# Mutating a minibinder against a transcriptional repressor

The target is a transcriptional repressor: MTIDELLKQHNLRLTKPRQQVFDVLRQSAVPLTISDIAKKCKNVDRASVYRTLVTFDQLHIVSAVAIGWKSYYELAEPFIPHHHHLYCIHCQNAEPIQTPELEQLVGYLSRKHQFAVVKHHFELEGICKNCQQTKQYKK

The starting minibinder: GRIDEALLEEFLRMFRRLSEEQQRIIEELIRLMRDGGRGSRRSRRALKRYARQNGMRPVFDLLMFMFDD

Predicted complex (target, then binder):
């Protein structure tokens, strides 16, 4: 299903702000803050970016993860493959990781308990390799 | 300009629709942000988690966006 088809199902159009926000997220290798997205959009005001992200979140087009004080946005399935993040609490980098073992466990629990899992959350907060090499790091 | 009036208007519109308790939570968060974190680190973390988990995430995200350079 395309973004245009999904929006039409909800009586919404693929306006230029919506197209730009979607394209920015599709082209990004990492989750982005609202400010990151707004800076990458052209001729779209900040309020329109915010409203677009609220709409996309409500329609499950995007996912948001809280890192520190900010929400970071990325496209949701099926627009990008399922994945999770390693968050460095020192430099605030969010590294995407594939977690096939976790997904296997989720599947097992779903079958064992006859519970249809709709969504799960998994983030690791820690210190990345680069930050572990600084004197300011404490375990 | 320095203040985005469209963002401020959007925030005020959303804020007025919050309950009095929710408004007090957002006001306390704003105070903590402006005072450079005079409250304890635990209290600030708990307040952030509460705001995000109790249906105030859009207002919270807008607030953070307004203060972001």
């Amino acid at each position: 299903m395309t973004i245009d088809e999904l929006l039409k199902q909800h009586n919404l159009r693929l306006t230029k702000p919506r197209q730009q926000v979607f394209d920015v997220l599709r082209q990004s290798a990492v989750p982005l803050t609202i400010s990151d997205i707004a800076k990458k959009c052209k001729n779209v005001d900040r309020a329109s970016v915010y409203r677009t992200l609220v709409t996309f979140d409500q329609l499950h087009i995007v996912s948001a993860v809280a890192i520190g004080w900010k929400s970071y946005y990325e496209l949701a399935e099926p627009f990008i493959p399922h994945h999770h993040h390693l968050y460095c609490i020192h430099c605030q980098n969010a590294e995407p990781i594939q977690t096939p073992e976790l997904e296997q466990l989720v599947g097992y629990l779903s079958r064992k308990h006859q519970f249809a899992v709709v969504k799960h959350h998994f983030e690791l907060e820690g210190i990345c390799k680069n930050c572990q090499q600084t004197k300011q790091y404490k375990k | 300009g320095r203040i985005d009036e469209a963002l401020l208007e959007e925030f005020l519109r959303m804020f007025r629709r919050l309950s009095e308790e929710q408004q007090r939570i957002i006001e306390e968060l704003i105070r903590l942000m402006r005072d450079g974190g005079r409250g304890s680190r635990r209290s600030r973390r708990a307040l952030k988690r509460y705001a995000r988990q109790n249906g105030m995430r859009p207002v919270f995200d807008l607030l953070m966006f307004m203060f972001d350079d």

All structures and binding outcomes here are computed predictions, with nothing measured in a lab.

## Mutant 1

Q: Binder R57 forms a salt bridge with target D57, D61 hydrogen-bonds to target S71 and Y73, F65 nestles among target I34, S35, A38, R46 and Y50, and D68 engages target S35 and K70. What follows from R to K at position 57, D to L at 61, F to L at 65 and D to E at 68?

A: The mutant ranks far lower, so the start remains the working design. No reliable complex emerges. Losing hydrogen bonds and an aromatic ring may both hurt.

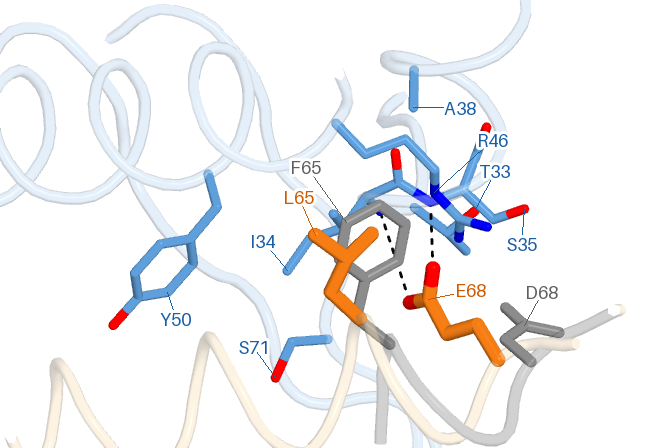
F65L and D68E near target S35, R46 and Y50, with old side chains gray, new ones orange and target residues blue. These views use one predicted model apiece and draw its polar contacts as dashes; the description keeps to bonds found in a majority of the models.

## Mutant 2

Q: Binder R44 and M64 touch target W69, R57 pairs with target D57, and L62 meets target Y50. What about R to H at position 44, R to E at 57, L to R at 62 and M to H at 64?

A: Predicted binding is far worse, and the binder's placement is uncertain. Glutamate facing an aspartate could cause repulsion, though any of the four mutations may contribute.

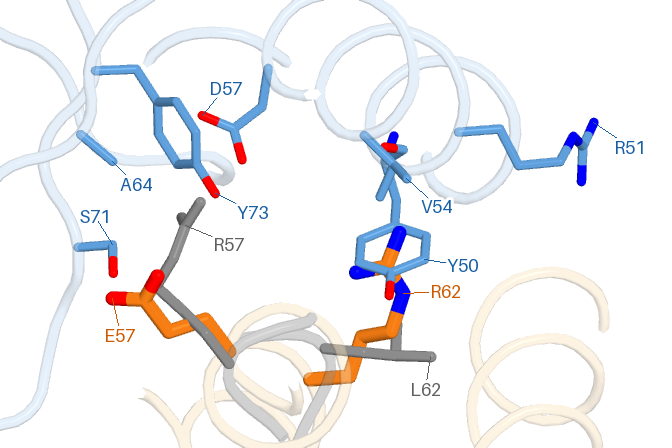
R57E and L62R, overlaid on the earlier pose, near target Y50 and D57.

## Mutant 3

Q: Binder R52 hydrogen-bonds to the target backbone at G68 and W69, D61 bonds to target S71 and Y73, and L62 contacts target Y50. How do R to L at position 52, D to E at 61 and L to F at 62 fare?

A: They rank far lower, without a trustworthy pose. Leucine cannot supply arginine's hydrogen bonds, and the two enlarged side chains may fit poorly.

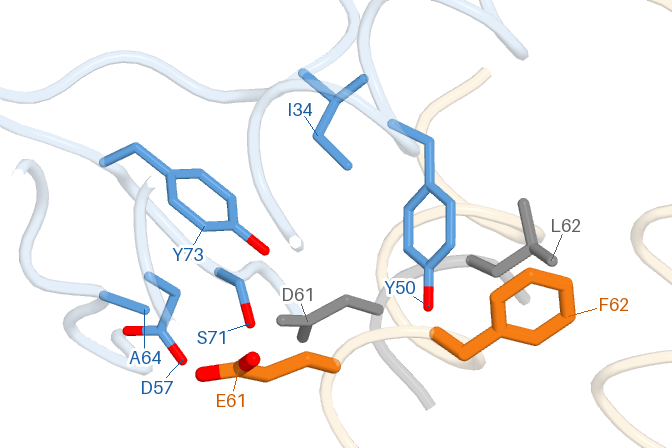
D61E and L62F near target Y50, S71 and Y73.

## Mutant 4

Q: Binder S40 and R41 make no lasting target contact, while M64 rests on target W69. What comes of S to D at position 40, R to H at 41 and M to V at 64?

A: This mutant ranks higher and becomes the working design. V64 touches target K70 as well as W69, where binder M33 replaces R44 as a contact. Compact valine may fit better, but the other mutations could help indirectly.

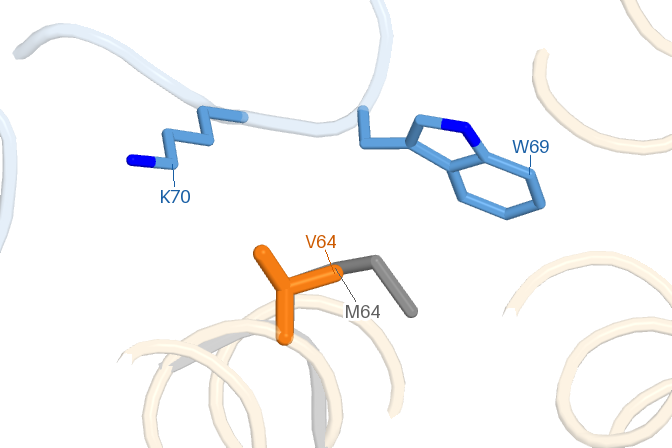
M64V beside target W69 and K70.

## Mutant 5

Q: Binder L7 lies against target R46 and A47, while A6 and V59 graze target A47 and Y50, respectively. What happens with A to S at position 6, L to E at 7 and V to A at 59?

A: The ranking drops far lower, and no dependable pose is found. A plausible cause is putting a charge where helix 1 supplied nonpolar packing.

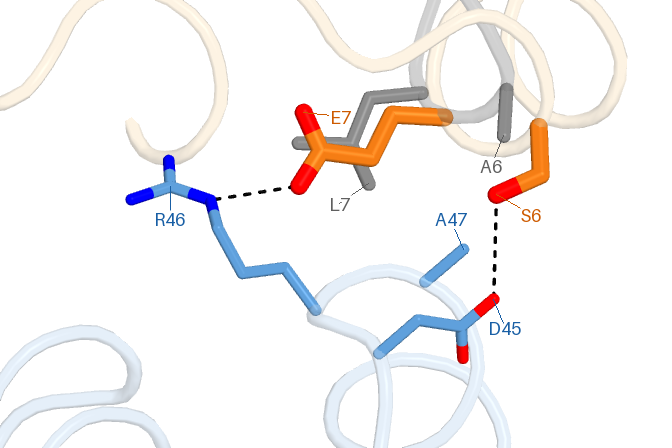
L7E and A6S near target D45, R46 and A47.

## Mutant 6

Q: Binder K48 leans on target G68 and W69, and binder D69 forms a salt bridge with target R46. What do K to D at position 48 and D to R at 69 do?

A: The mutant is predicted to bind worse. D48 only brushes target A66, R69 only brushes target K39, and binder R52 loses its bonds to the target backbone. Aspartate may be too short to reach along the target's W69 loop.

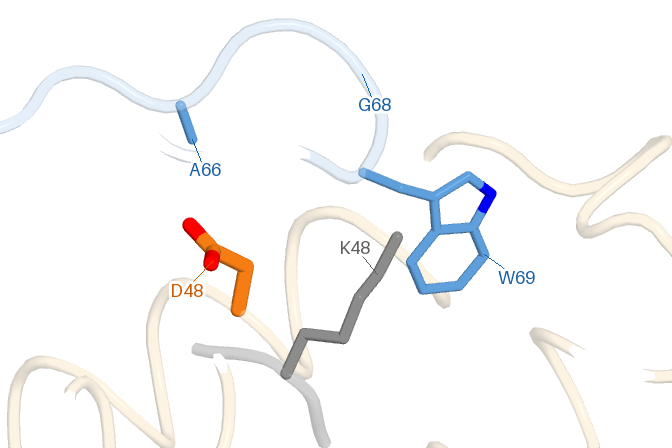
K48D near target A66, G68 and W69.

## Mutant 7

Q: Binder R57 pairs with target D57, and F65 fills the patch around target I34 and Y50. How about R to K at position 57 with F to D at 65?

A: This pair ranks far lower, leaving the pose unresolved. Lysine keeps the positive charge, so burying aspartate in place of an aromatic ring seems the likelier problem.

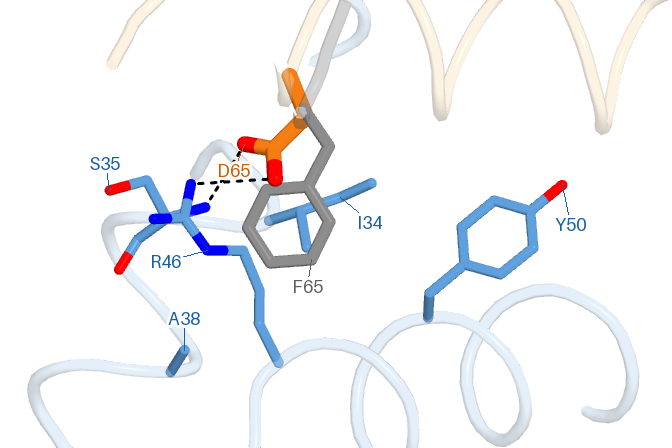
F65D among target I34, S35, A38, R46 and Y50.

## Mutant 8

Q: With binder K48 against target G68 and W69, and D69 paired with target R46, what results from K to R at position 48 and D to N at 69?

A: Predicted binding is better, and both mutations join the working design. R48 keeps the packing and hydrogen-bonds to the backbone of target G68. N69 gives up the salt bridge and skims target K39, while binder D68 gains a backbone hydrogen bond with target R46. Arginine's reach and extra donors probably suit the target loop.

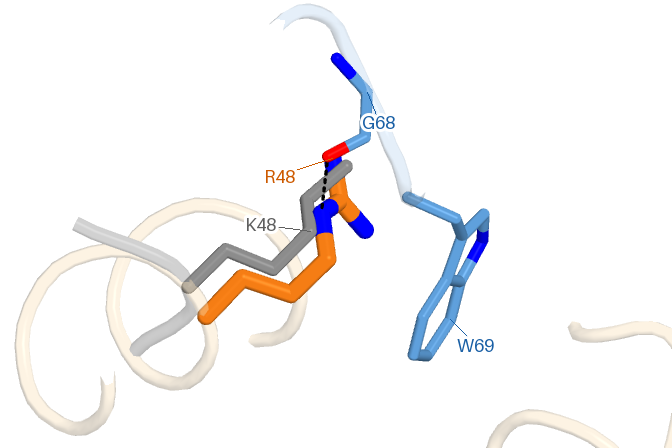
K48R beside target G68 and W69.

## Mutant 9

Q: Binder L32 and M33, in helix 2, both touch target W69. What if they swap, with L to M at position 32 and M to L at 33?

A: The swap ranks far lower. Both still touch target W69, joined by binder R44 and L47, but R48 leaves target G68 and W69 for A66. That rearrangement may be the cost, though neither mutation can be singled out.

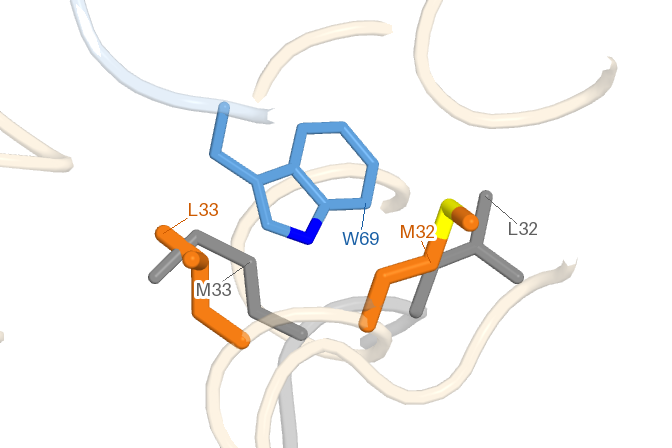
L32M and M33L beside target W69.

## Mutant 10

Q: Binder R44 and Q53, in helix 3, currently lack consistent target contacts. What is the effect of R to M at position 44 and Q to R at 53?

A: The mutant ranks higher and is the new working design. M44 settles on target W69, while R53 stays off the interface. Binder R38 and H41 also meet W69 as L29, L32 and M33 leave it, and binder R45 reaches target G68. Flexible, nonpolar methionine plausibly suits the tryptophan ring.

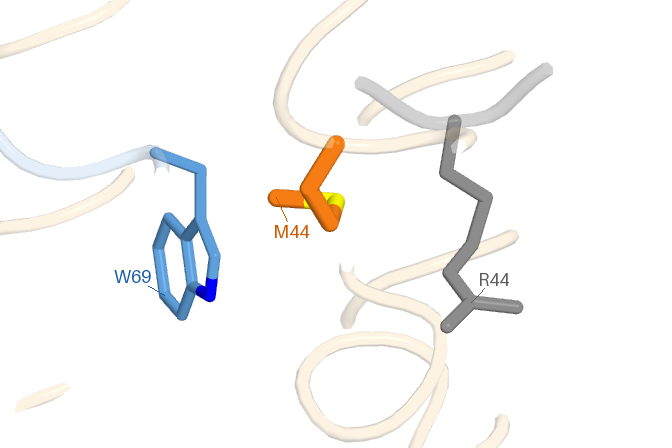
R44M beside target W69, with the old binder overlaid on the new pose.

## Mutant 11

Q: Binder R48 now contacts target A66, W69 and S71, and R57 contacts target D57, A64 and Y73. Where do R to D at position 48 and R to Q at 57 lead?

A: To far worse predicted binding. D48 retains only target W69, and Q57 just grazes target S71. Losing the arginines' salt bridge and hydrogen bonds is the likely explanation.

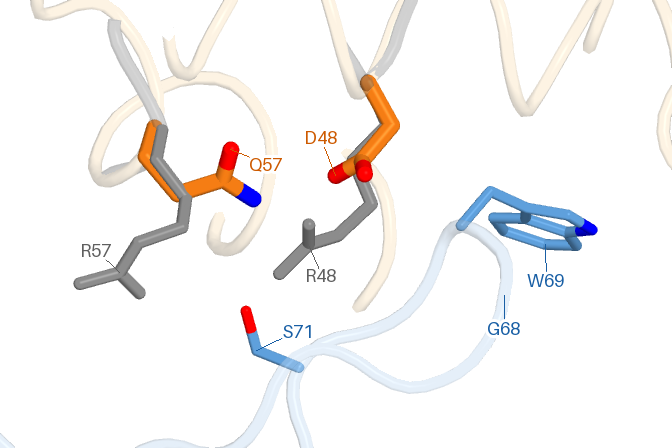
R48D and R57Q near target G68, W69 and S71, with the old binder overlaid on the new pose.

## Mutant 12

Q: Binder R57 and D68 form salt bridges with target D57 and K70, respectively, and F65 covers the target's I34 patch. What about R to H at position 57, F to I at 65 and D to N at 68?

A: Together they rank far lower, with no convincing placement. Two charges are probably lost, and isoleucine may not fill the ring's space.

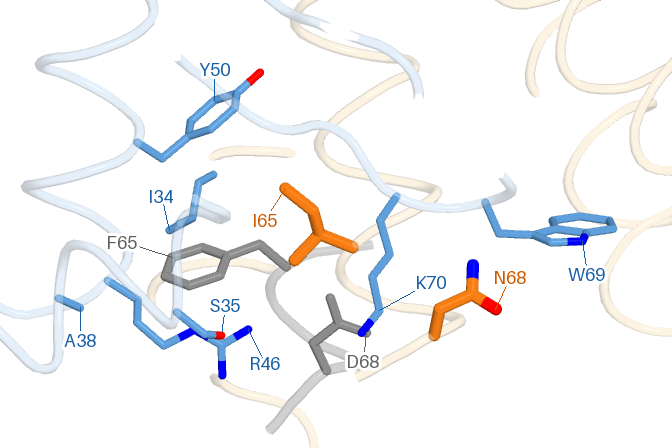
F65I and D68N near target I34, S35, Y50 and K70.

## Mutant 13

Q: Binder M14 rests against target Y50, which V59 scarcely reaches. How do M to L at position 14 and V to M at 59 compare?

A: The ranking is about level, so the working design stays. L14 keeps the contact and M59 remains marginal, suggesting that both positions tolerate similar nonpolar residues.

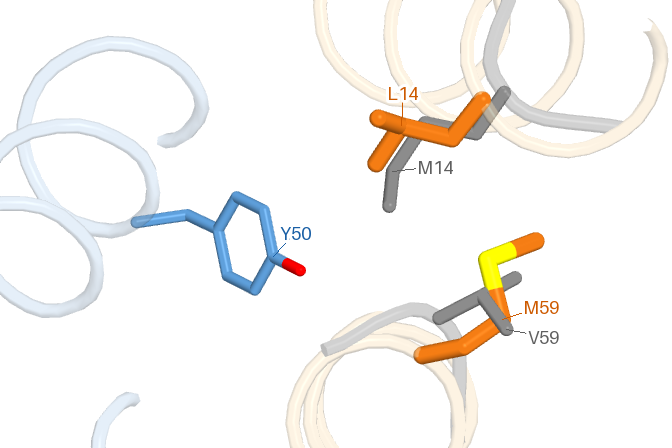
M14L and V59M beside target Y50.

## Mutant 14

Q: Binder E10 touches target Y50 and R51, and the backbone of binder P58 hydrogen-bonds to that tyrosine. What follows E to A at position 10 and P to R at 58?

A: This mutant ranks lower. R58 meets target V54 and pairs with target D57, but A10 loses contact, binder M14 leaves target Y50, and R57 loses its bond to target Y73. The neighboring arginines may compete for one aspartate.

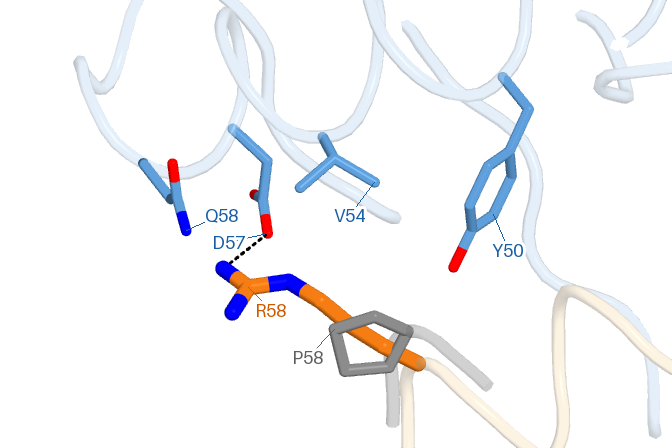
P58R near target Y50, V54 and D57.

## Mutant 15

Q: Binder M33 has no stable contact, R38 touches target W69, P58 bonds to target Y50, and V59 skims it. What happens with M to L at position 33, R to A at 38, P to M at 58 and V to M at 59?

A: The mutant is predicted to bind better, and the working design takes all four. Binder L33, A38 and F60 touch target W69. M58 keeps the backbone bond and spreads over target Y50, V54, D57 and Y73. M59 remains peripheral, and binder E10 and M14 leave target Y50. The broader packing of M58 is a plausible source of the gain, though it is never tested alone.

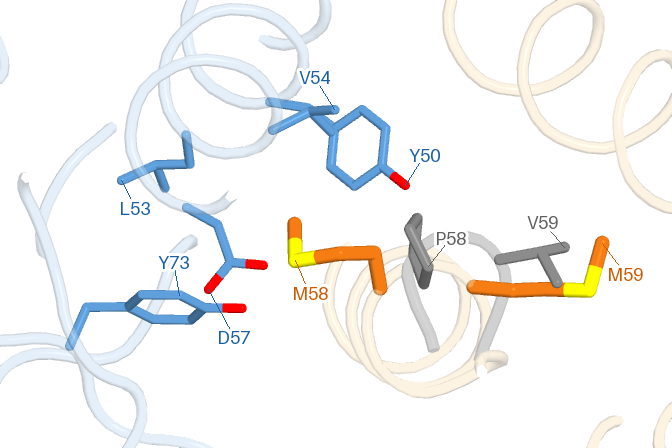
P58M and V59M near target Y50, V54, D57 and Y73.

## Mutant 16

Q: Binder H41 touches target W69, D61 bonds to target S71 and Y73, and D68 engages target S35, R46 and K70. How do H to S at position 41, D to T at 61 and D to N at 68 fare?

A: They rank far lower. S41 and N68 make only glancing contacts. T61 touches target I34 and keeps its bond to Y73 but not S71, while binder R48 and R57 also lose hydrogen bonds. The aspartates may support a wider polar network.

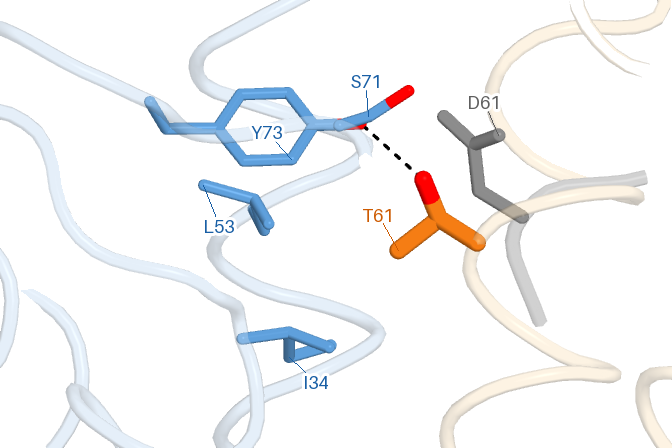
D61T near target I34, S71 and Y73.

## What this target wants

Mutant 15 is the best design overall, ranking far higher than the start: GRIDEALLEEFLRMFRRLSEEQQRIIEELIRLLRDGGAGDHRSMRALRRYARRNGMRMMFDLLVFMFDN

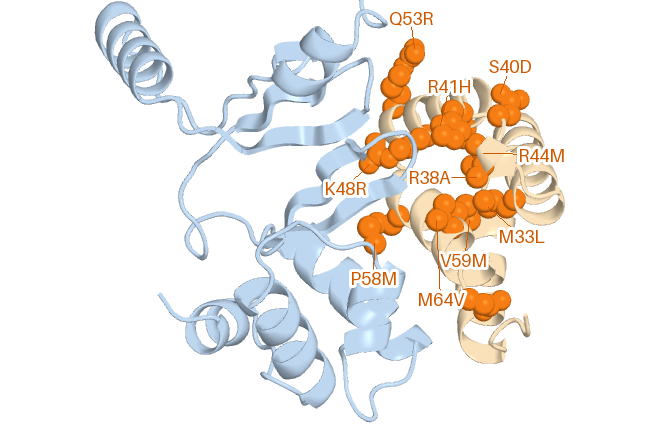
The final complex, with the target pale blue, the binder pale orange and side chains that differ from the start as orange spheres.

The predictions favor a binder whose helix 4 combines nonpolar packing with matched polar groups. Aromatic F65 covers the target's I34 patch, while M58 and L62, with L7 from helix 1, surround target Y50. Positive R57 pairs with target D57, and short, acidic D61 and D68 serve target S71, Y73, S35 and K70.

Around target W69, they favor nonpolar side chains such as binder M44 and V64, plus a long hydrogen-bond donor, arginine, at position 48.

Mutants rank lower when they put acids at binder positions 7, 48 or 65, or replace R57, D61, F65 or D68. Every mutant combines mutations, so these preferences for individual positions remain inferences.